The target is an HTH arsR-type domain-containing protein.

Target sequence: MINDNLYEVKQMAALFDALGHYRRIIIYRALKRAGSKGVNVGALSEMTGIGETNLAHHLRMMKKGKIIRSNTVGRFTFLVLNEDELTSMLKAISA

Starting binder sequence: MDEDIIKSMARIAKKLAKQYKKVAKFLEKLEKEDEEGSSSSSDSRSGNSIDEALTEFLKNNPDLRKQYKQDLFSFLFLFYYL

Computed backbone of the complex, before any changes:
């Protein structure tokens, strides 16, 4: 059965799709500078210059690609890079 | 400039996403053929599954294989540069 190959290939497509827009590379860099604590959406909007409505769309794409995750603490959501997951996925295709 | 690098990374990532979507469609076609013809070549794990899928997809298309390798190298170089 090739279902495992298909799943992994679709994950790679989603990863590169998430990075396939220049604003999402900007968001990636901002989150990398913010470190493991992450930042809320308002702070990310200020850091990137991307309005919060447009930012929400880009964040959905990046979550689909597993590049970021959100942590909710009370009413606040913080955005954090999935550094280990991203490194693992890129290493798998670097052979 | 950082802006040029960012735009180049995004462009290359979009190209790679398209290639992986084509590989996914190729694997979906093989899945349907396996359902019709009881193929049992399952889960032989001598290499990673992404590399196996790419090798099968590209096996008779050396120009696409070369372009993929160049795009992947360029993306990884720029990604780790940032």
């Amino acid at each position: 059965m090739i279902n495992d190959n298909l799943y992994e290939v679709k994950q790679m497509a989603a990863l590169f799709d998430a990075l396939g827009h220049y604003r999402r590379i900007i968001i990636y860099r901002a989150l990398k500078r913010a470190g493991s604590k992450g930042v809320n959406v308002g702070a990310l909007s200020e850091m990137t210059g991307i309005g919060e409505t447009n930012l929400a769309h880009h964040l959905r794409m990046m979550k689909k690609g597993k590049i970021i995750r959100s942590n909710t603490v009370g009413r606040f959501t913080f955005l954090v890079l999935n550094e280990d997951e991203l490194t693992s996925m890129l290493k798998a295709i670097s052979a | 400039m950082d802006e040029d690098i960012i735009k180049s990374m995004a462009r290359i990532a979009k190209k790679l996403a398209k290639q992986y979507k084509k590989v996914a469609k190729f694997l979906e076609k093989l899945e349907k053929e396996d359902e019709e013809g009881s193929s049992s070549s399952s889960d032989s794990r001598s290499g990673n599954s992404i590399d196996e899928a790419l090798t099968e997809f590209l096996k008779n298309n050396p120009d696409l294989r070369k372009q993929y390798k160049q795009d992947l190298f360029s993306f990884l170089f720029l990604f780790y540069y940032l």

All structures here are predicted, and every change in binding is a computational model's assessment of those structures rather than a measurement.

## Trial 1: D2Y

Asp2, in the binder's first helix, forms a salt bridge with target Arg29. With the replacement D2Y, the design performs about as well in silico as the starting sequence, which remains the parent. Tyr2 lies against Arg29 and hydrogen-bonds to it, which may compensate for the lost charge pair.

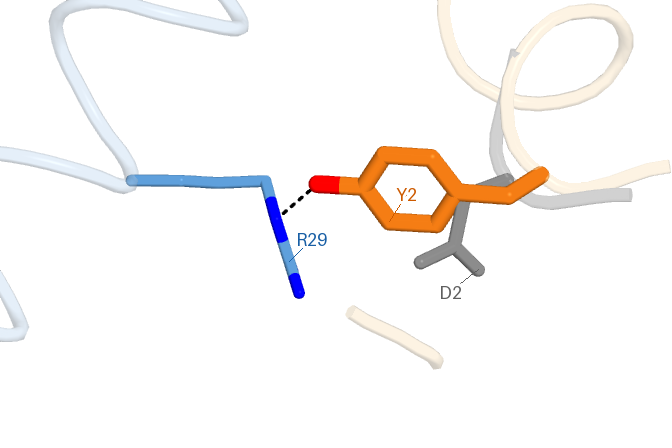
D2Y beside target Arg29, with the old side chain in gray, the new one in orange and the target residue in blue. The close-ups each come from a single predicted structure, whose polar contacts are dashed; only those that persist from model to model count as bonds in the text.

## Trial 2: E31A

E31A shortens a glutamate in binder helix 1 that has no consistent contact with the target. The variant is level with the parent and is set aside. Ala31 only grazes target Ile2, so little appears to be gained or lost.

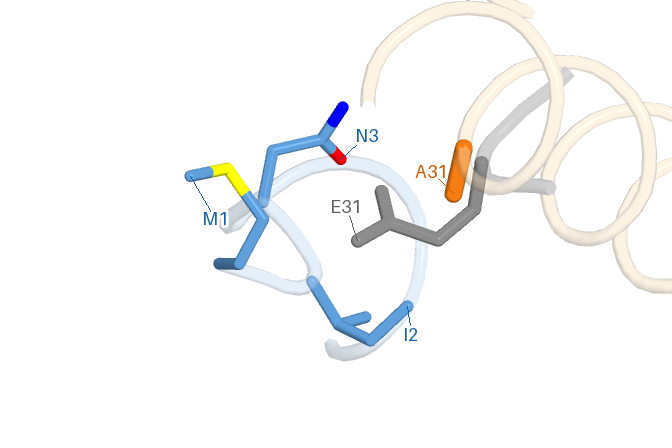
E31A with target Met1, Ile2 and Asn3.

## Trial 3: E3L

Binder Glu3, also in helix 1, likewise lacks a lasting partner on the target. The E3L variant outperforms the parent in silico and takes its place. Leu3 rests against target Tyr22, although binder Ala13 loses contact with target Phe16. Covering an aromatic ring with a nonpolar side chain is the likely source of the gain.

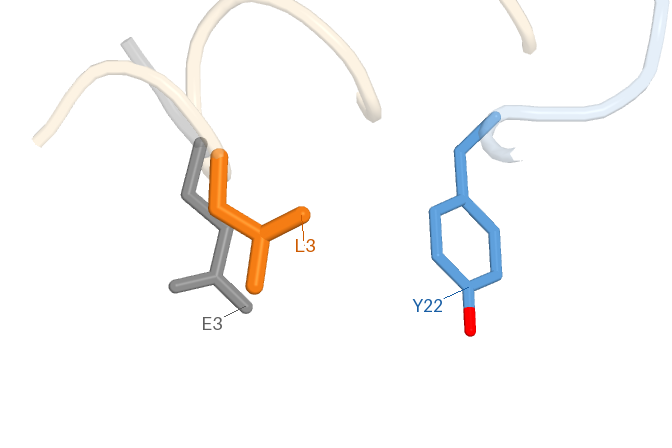
E3L beside target Tyr22.

## Trial 4: M9L and S46R

M9L replaces a helix 1 methionine that contacts target Ile25, and S46R replaces a helix 2 serine with no regular target contact. The pair outperforms the parent in silico, and both replacements are carried forward with E3L.

Leu9 still meets Ile25, and Arg46 finds no partner. Elsewhere, binder Leu76 trades target Leu90 for Ser94, while binder Ser49 and Ile50 lose contacts with target Glu8 and Met12, respectively. The less flexible leucine may suit Ile25, but the contacts do not clearly explain the gain, and neither replacement is tested alone.

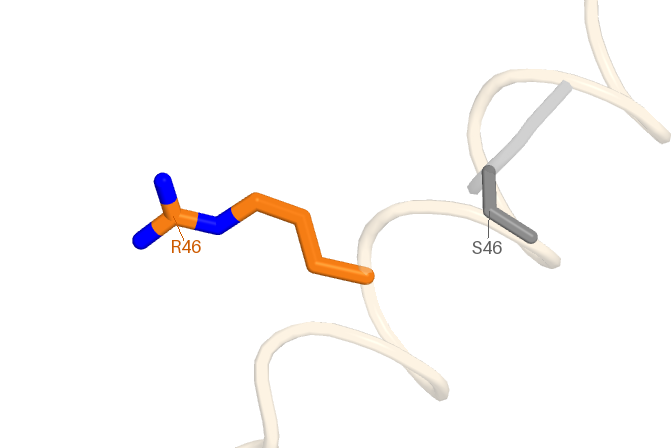
S46R, with the old binder overlaid on the new pose and no target residue near enough to draw.

## Trial 5: L58M

Leu58, in binder helix 2, makes no sustained contact with the target. L58M leaves predicted binding essentially unchanged and is not kept. Met58 also stays out of contact, which probably explains the tolerance, though binder Tyr20 now reaches target Val9.

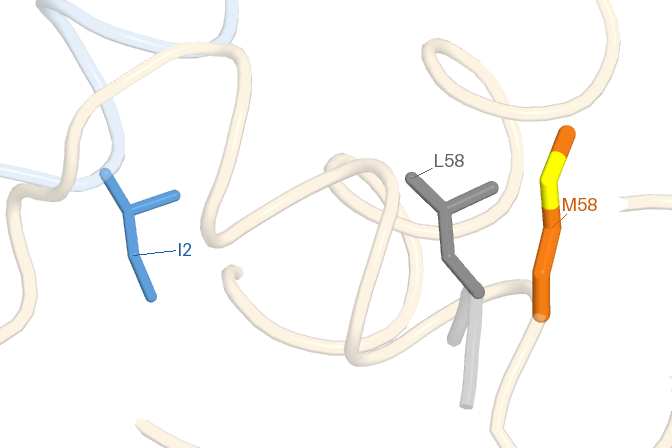
L58M with target Ile2.

## Trial 6: E28D

Glu28, in binder helix 1, touches target Leu6 and forms a salt bridge with target Lys10. E28D roughly matches the parent, which is retained. The shorter Asp28 loses the bridge and only brushes Leu6, while binder Glu52 gains a hydrogen bond to target Asn5. Either the bridge contributes little or the new bond offsets its loss.

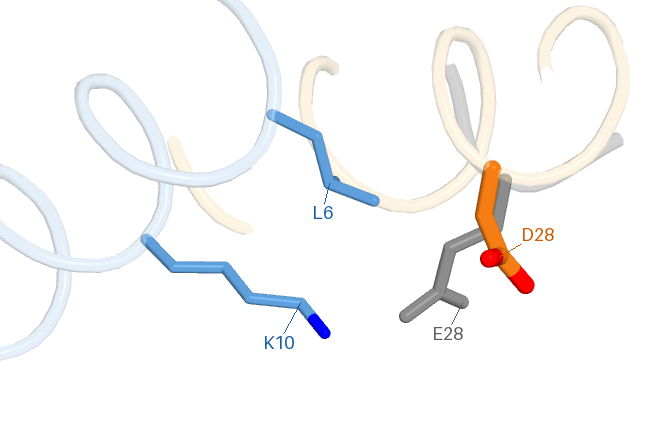
E28D with target Leu6 and Lys10.

## Trial 7: A13S and L82A

A13S adds a hydroxyl where helix 1 meets target Phe16 and Leu19, and L82A trims the binder's terminal loop residue, which leans on target Arg29. The result is comparable to the parent, and neither replacement is adopted.

Ser13 keeps the Leu19 contact and hydrogen-bonds to the backbone of Phe16, plausibly paying for a polar group in nonpolar surroundings. Ala82 scarcely reaches Arg29, while binder Glu31 and Tyr80 pick up target Ile2 and Leu90, respectively.

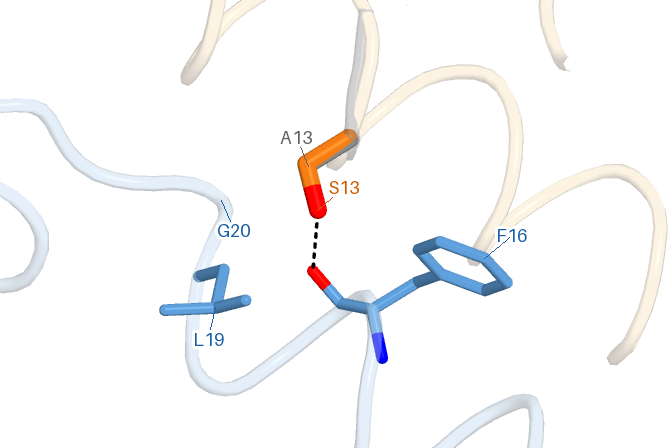
A13S with target Phe16, Leu19 and Gly20.

## Trial 8: F75I

Phe75, in binder helix 3, sits against target Phe16, Leu19 and Leu90. The F75I variant underperforms the parent in silico by a wide margin and is discarded. Ile75 retains only Phe16, and contacts gained elsewhere, including binder Leu76 with Leu90, do not make up the difference. A broad phenyl ring probably spans this hydrophobic patch in a way that a shorter, branched side chain cannot.

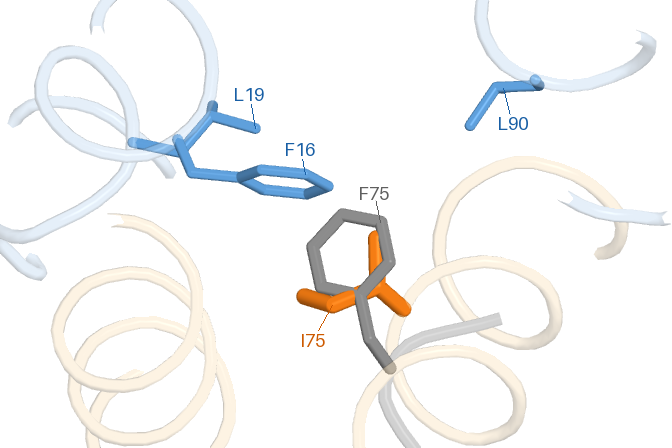
F75I with target Phe16, Leu19 and Leu90.

## Trial 9: L54E and L82A

L54E puts a charge at a helix 2 position with no stable target contact, and L82A again shortens the binder residue beside target Arg29. This combination underperforms in silico, so the parent stands.

Glu54 skims target Ile2 and Asp4, and Ala82 loses Arg29, which binder Ile6 now touches. Since L82A is tolerated in trial 7, an acidic group near Asp4 or disturbed packing within the binder may be responsible, but the two replacements are not separated here.

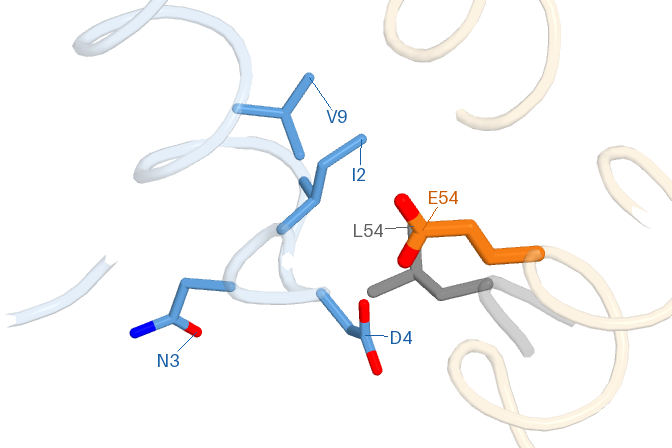
L54E with target Ile2, Asn3, Asp4 and Val9.

## Trial 10: A13S and K21A

A13S, facing target Phe16 and Leu19, is now paired with K21A, which replaces the helix 1 lysine that forms a salt bridge with target Asp17. Computed binding hardly moves, and the parent is kept. Ser13 holds both its neighbors and again bonds to the Phe16 backbone, while Ala21 makes only glancing contact with target Ala13. The bridge seems dispensable, at least in this combination.

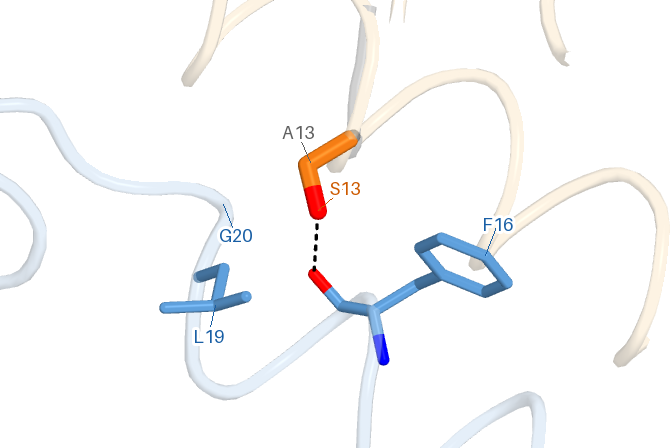
A13S beside target Phe16, Leu19 and Gly20.

## Trial 11: Y20H and F75I

Y20H replaces the helix 1 tyrosine lying across target Met12, Ala13 and Phe16, while F75I removes the ring that meets target Phe16, Leu19 and Leu90. The variant severely underperforms the parent in silico and is dropped.

His20 preserves the tyrosine's contacts and adds target Val9, but Ile75 again reaches only Phe16, and binder Leu9 loses target Ile25. F75I alone causes a large loss, so the trial says little about histidine at position 20.

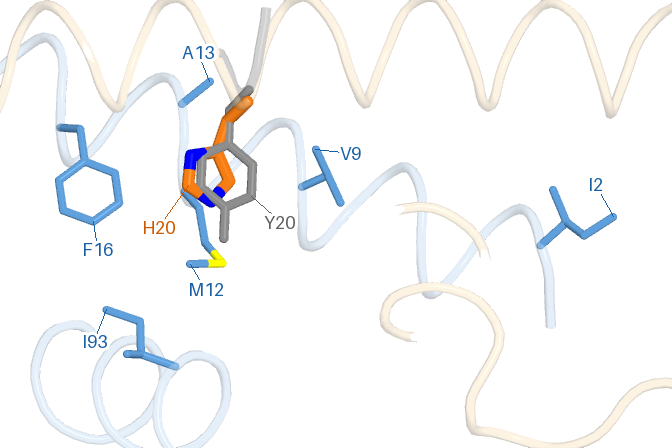
Y20H with target Ile2, Val9, Met12, Ala13, Phe16 and Ile93.

## Trial 12: K7Y

Lys7, in binder helix 1, lies along target Tyr22. K7Y performs on a par with the parent and is not carried forward. Tyr7 touches the same ring, suggesting that the hydrocarbon portion of lysine already supplies what this contact needs.

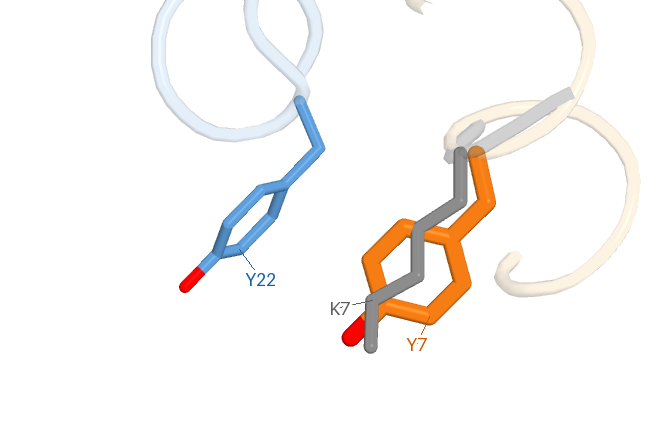
K7Y beside target Tyr22.

## Trial 13: L54A and Y80H

L54A shrinks the helix 2 leucine that has no regular target partner, and Y80H replaces a helix 3 tyrosine that just brushes target Leu90. There is no appreciable change in silico, and the parent stays. Neither new residue engages the target consistently. Position 54 apparently does not need leucine's bulk, which makes charge a more plausible explanation for trial 9 than lost packing.

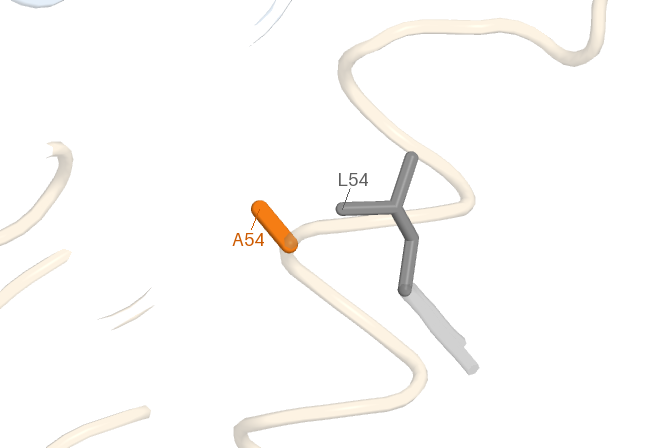
L54A, with the old binder overlaid on the new pose and no target residue within drawing range.

## Trial 14: A17W and L54H

Ala17, in binder helix 1, fits against target Phe16 and Asp17, whereas binder Leu54 has no lasting target contact. With A17W and L54H together, the design greatly underperforms the parent in silico and is rejected.

The model cannot place this binder reliably, so its contacts cannot be read. Tryptophan may well be too large for the space alanine occupies, although a contribution from His54 cannot be excluded.

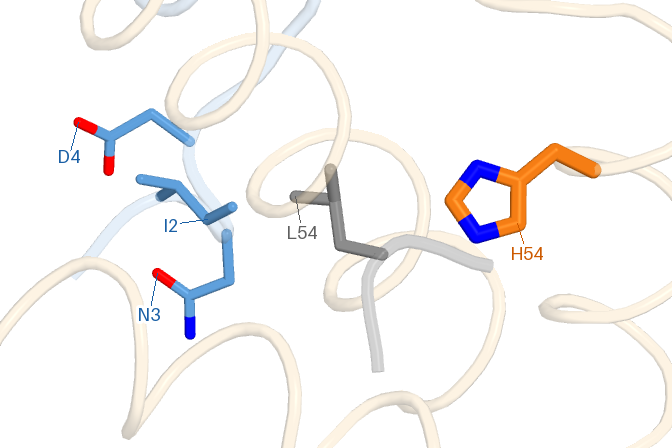
L54H with target Ile2, Asn3 and Asp4, the variant being overlaid on the parent's pose.

## Trial 15: D2S and A13S

In the current parent, binder Asp2 no longer holds a consistent target contact. D2S is combined with A13S, the replacement opposite target Phe16 and Leu19. The two designs are about even, so the parent continues. Ser2 has no partner, and Ser13 keeps both contacts and repeats its bond to the Phe16 backbone. An added hydrogen bond need not help, perhaps because the hydroxyl gives up water to form it.

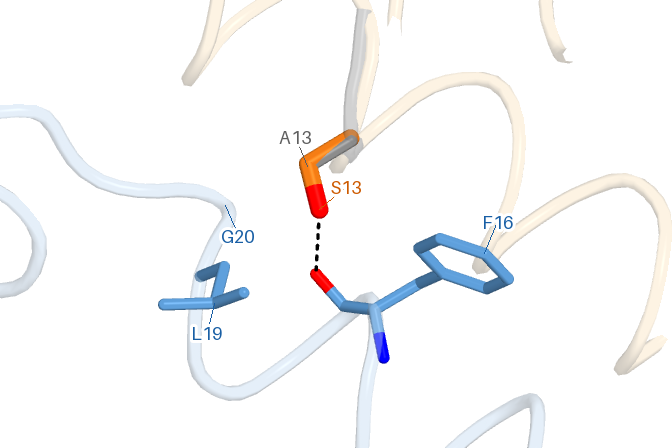
A13S near target Phe16, Leu19 and Gly20.

## Trial 16: K14D

Lys14, in binder helix 1, makes only marginal contact with target Phe16 and Gly20. The charge reversal K14D is neutral in silico and is not retained. Asp14 lies near the similarly charged target Asp17, yet no penalty emerges. Solvent may screen the repulsion, but the contacts alone do not account for the result.

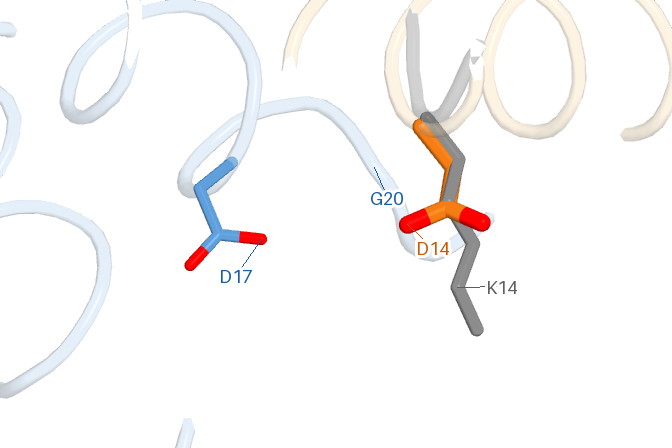
K14D with target Asp17 and Gly20.

## Trial 17: A13F and F79M

A13F enlarges the binder residue facing target Phe16 and Leu19, and F79M replaces the helix 3 ring that contacts target Tyr28, Leu86 and Leu90. In silico, the pair underperforms the parent and is abandoned.

The binder shifts position. Its Phe13 adds target Ile25, and Met79 loses Tyr28 while gaining a backbone hydrogen bond with target Lys32. Binder Phe75 also parts from Phe16 and Leu19. The new ring may crowd Phe75 out, or methionine may anchor helix 3 less well; the trial cannot distinguish these causes.

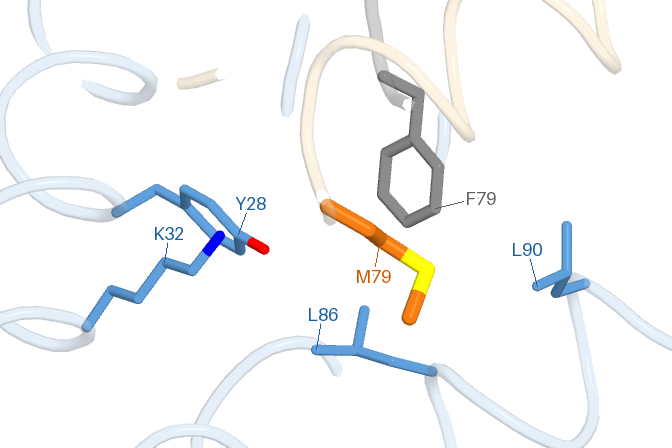
F79M with target Tyr28, Lys32, Leu86 and Leu90, the old binder being overlaid on the new pose.

## Trial 18: K7R and L9T

K7R and L9T alter the helix 1 residues that touch target Tyr22 and Ile25, respectively. The variant performs much like the parent and does not displace it. Both contacts become faint, but binder Leu82 now reaches Ile25 and binder Ile6 reaches target Arg29. Neighboring residues may therefore compensate at this end of the interface.

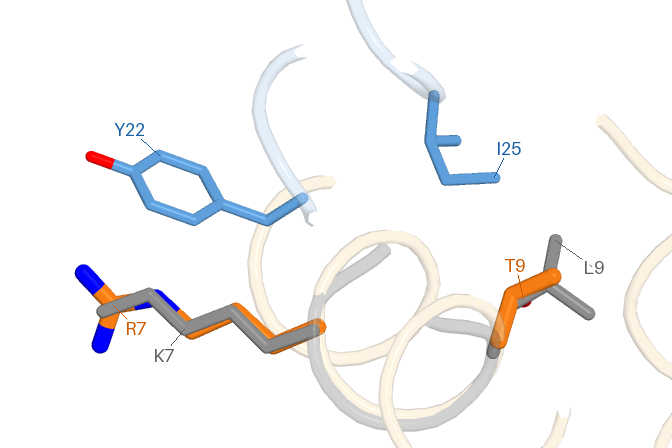
L9T and K7R with target Tyr22 and Ile25.

## Trial 19: L16V and F75H

L16V shortens a helix 1 leucine resting on target Phe16, and F75H puts a smaller, polar ring at the position facing target Phe16, Leu19 and Leu90. The design underperforms heavily in silico, leaving the parent in place.

In a shifted pose, Val16 still touches Phe16, while His75 meets Phe16 and target Ile93 but neither leucine. Binder Leu9, Phe79 and Leu82 also lose contacts. Alongside trial 8, this suggests that position 75 needs both size and hydrophobicity, although L16V may share responsibility.

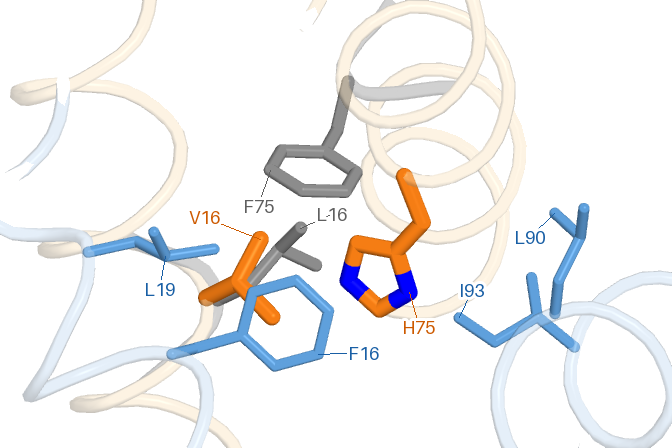
F75H and L16V with target Phe16, Leu19, Leu90 and Ile93.

## The resulting design

The best design is the parent established in trial 4, carrying E3L, M9L and S46R. It outperforms the starting binder in silico, and its interface is predicted with confidence.

Final binder sequence: MDLDIIKSLARIAKKLAKQYKKVAKFLEKLEKEDEEGSSSSSDSRRGNSIDEALTEFLKNNPDLRKQYKQDLFSFLFLFYYL

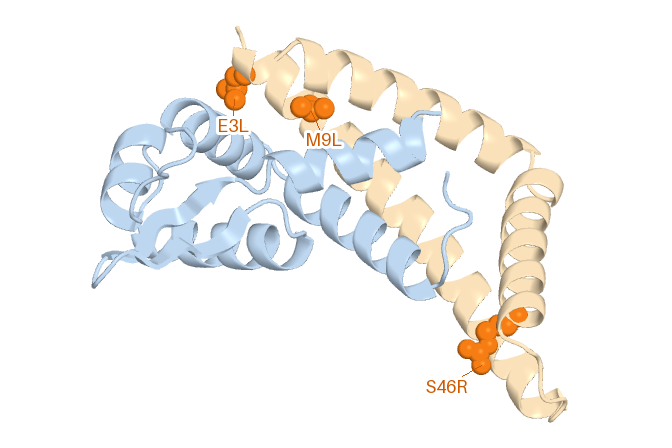
The final complex, with the target in pale blue, the binder in pale orange and the side chains changed from the start as orange spheres.

The predictions favor a largely hydrophobic interface carried by binder helices 1 and 3. The clearest preference is for a large, nonpolar ring at binder position 75, spanning target Phe16, Leu19 and Leu90. Binder Phe79 extends this surface to target Tyr28 and Leu86, while binder Leu16 and Tyr20 also meet Phe16, although their individual contributions are not isolated. Leucine is favored over glutamate at binder position 3, against target Tyr22. Binder Leu9, against target Ile25, is favored together with Arg46.

Where helix 1 approaches target Phe16, small side chains appear to fit best: alanine or serine at binder position 13, and alanine at 17. The modelled salt bridges seem less important, since variants lacking those of binder Asp2, Lys21 or Glu28 hold level.

Above all, the predictions argue against a smaller or more polar residue at binder position 75. On the weaker evidence of paired replacements, they also discourage bulky rings at 13 and 17, methionine at 79 and a negative charge at 54.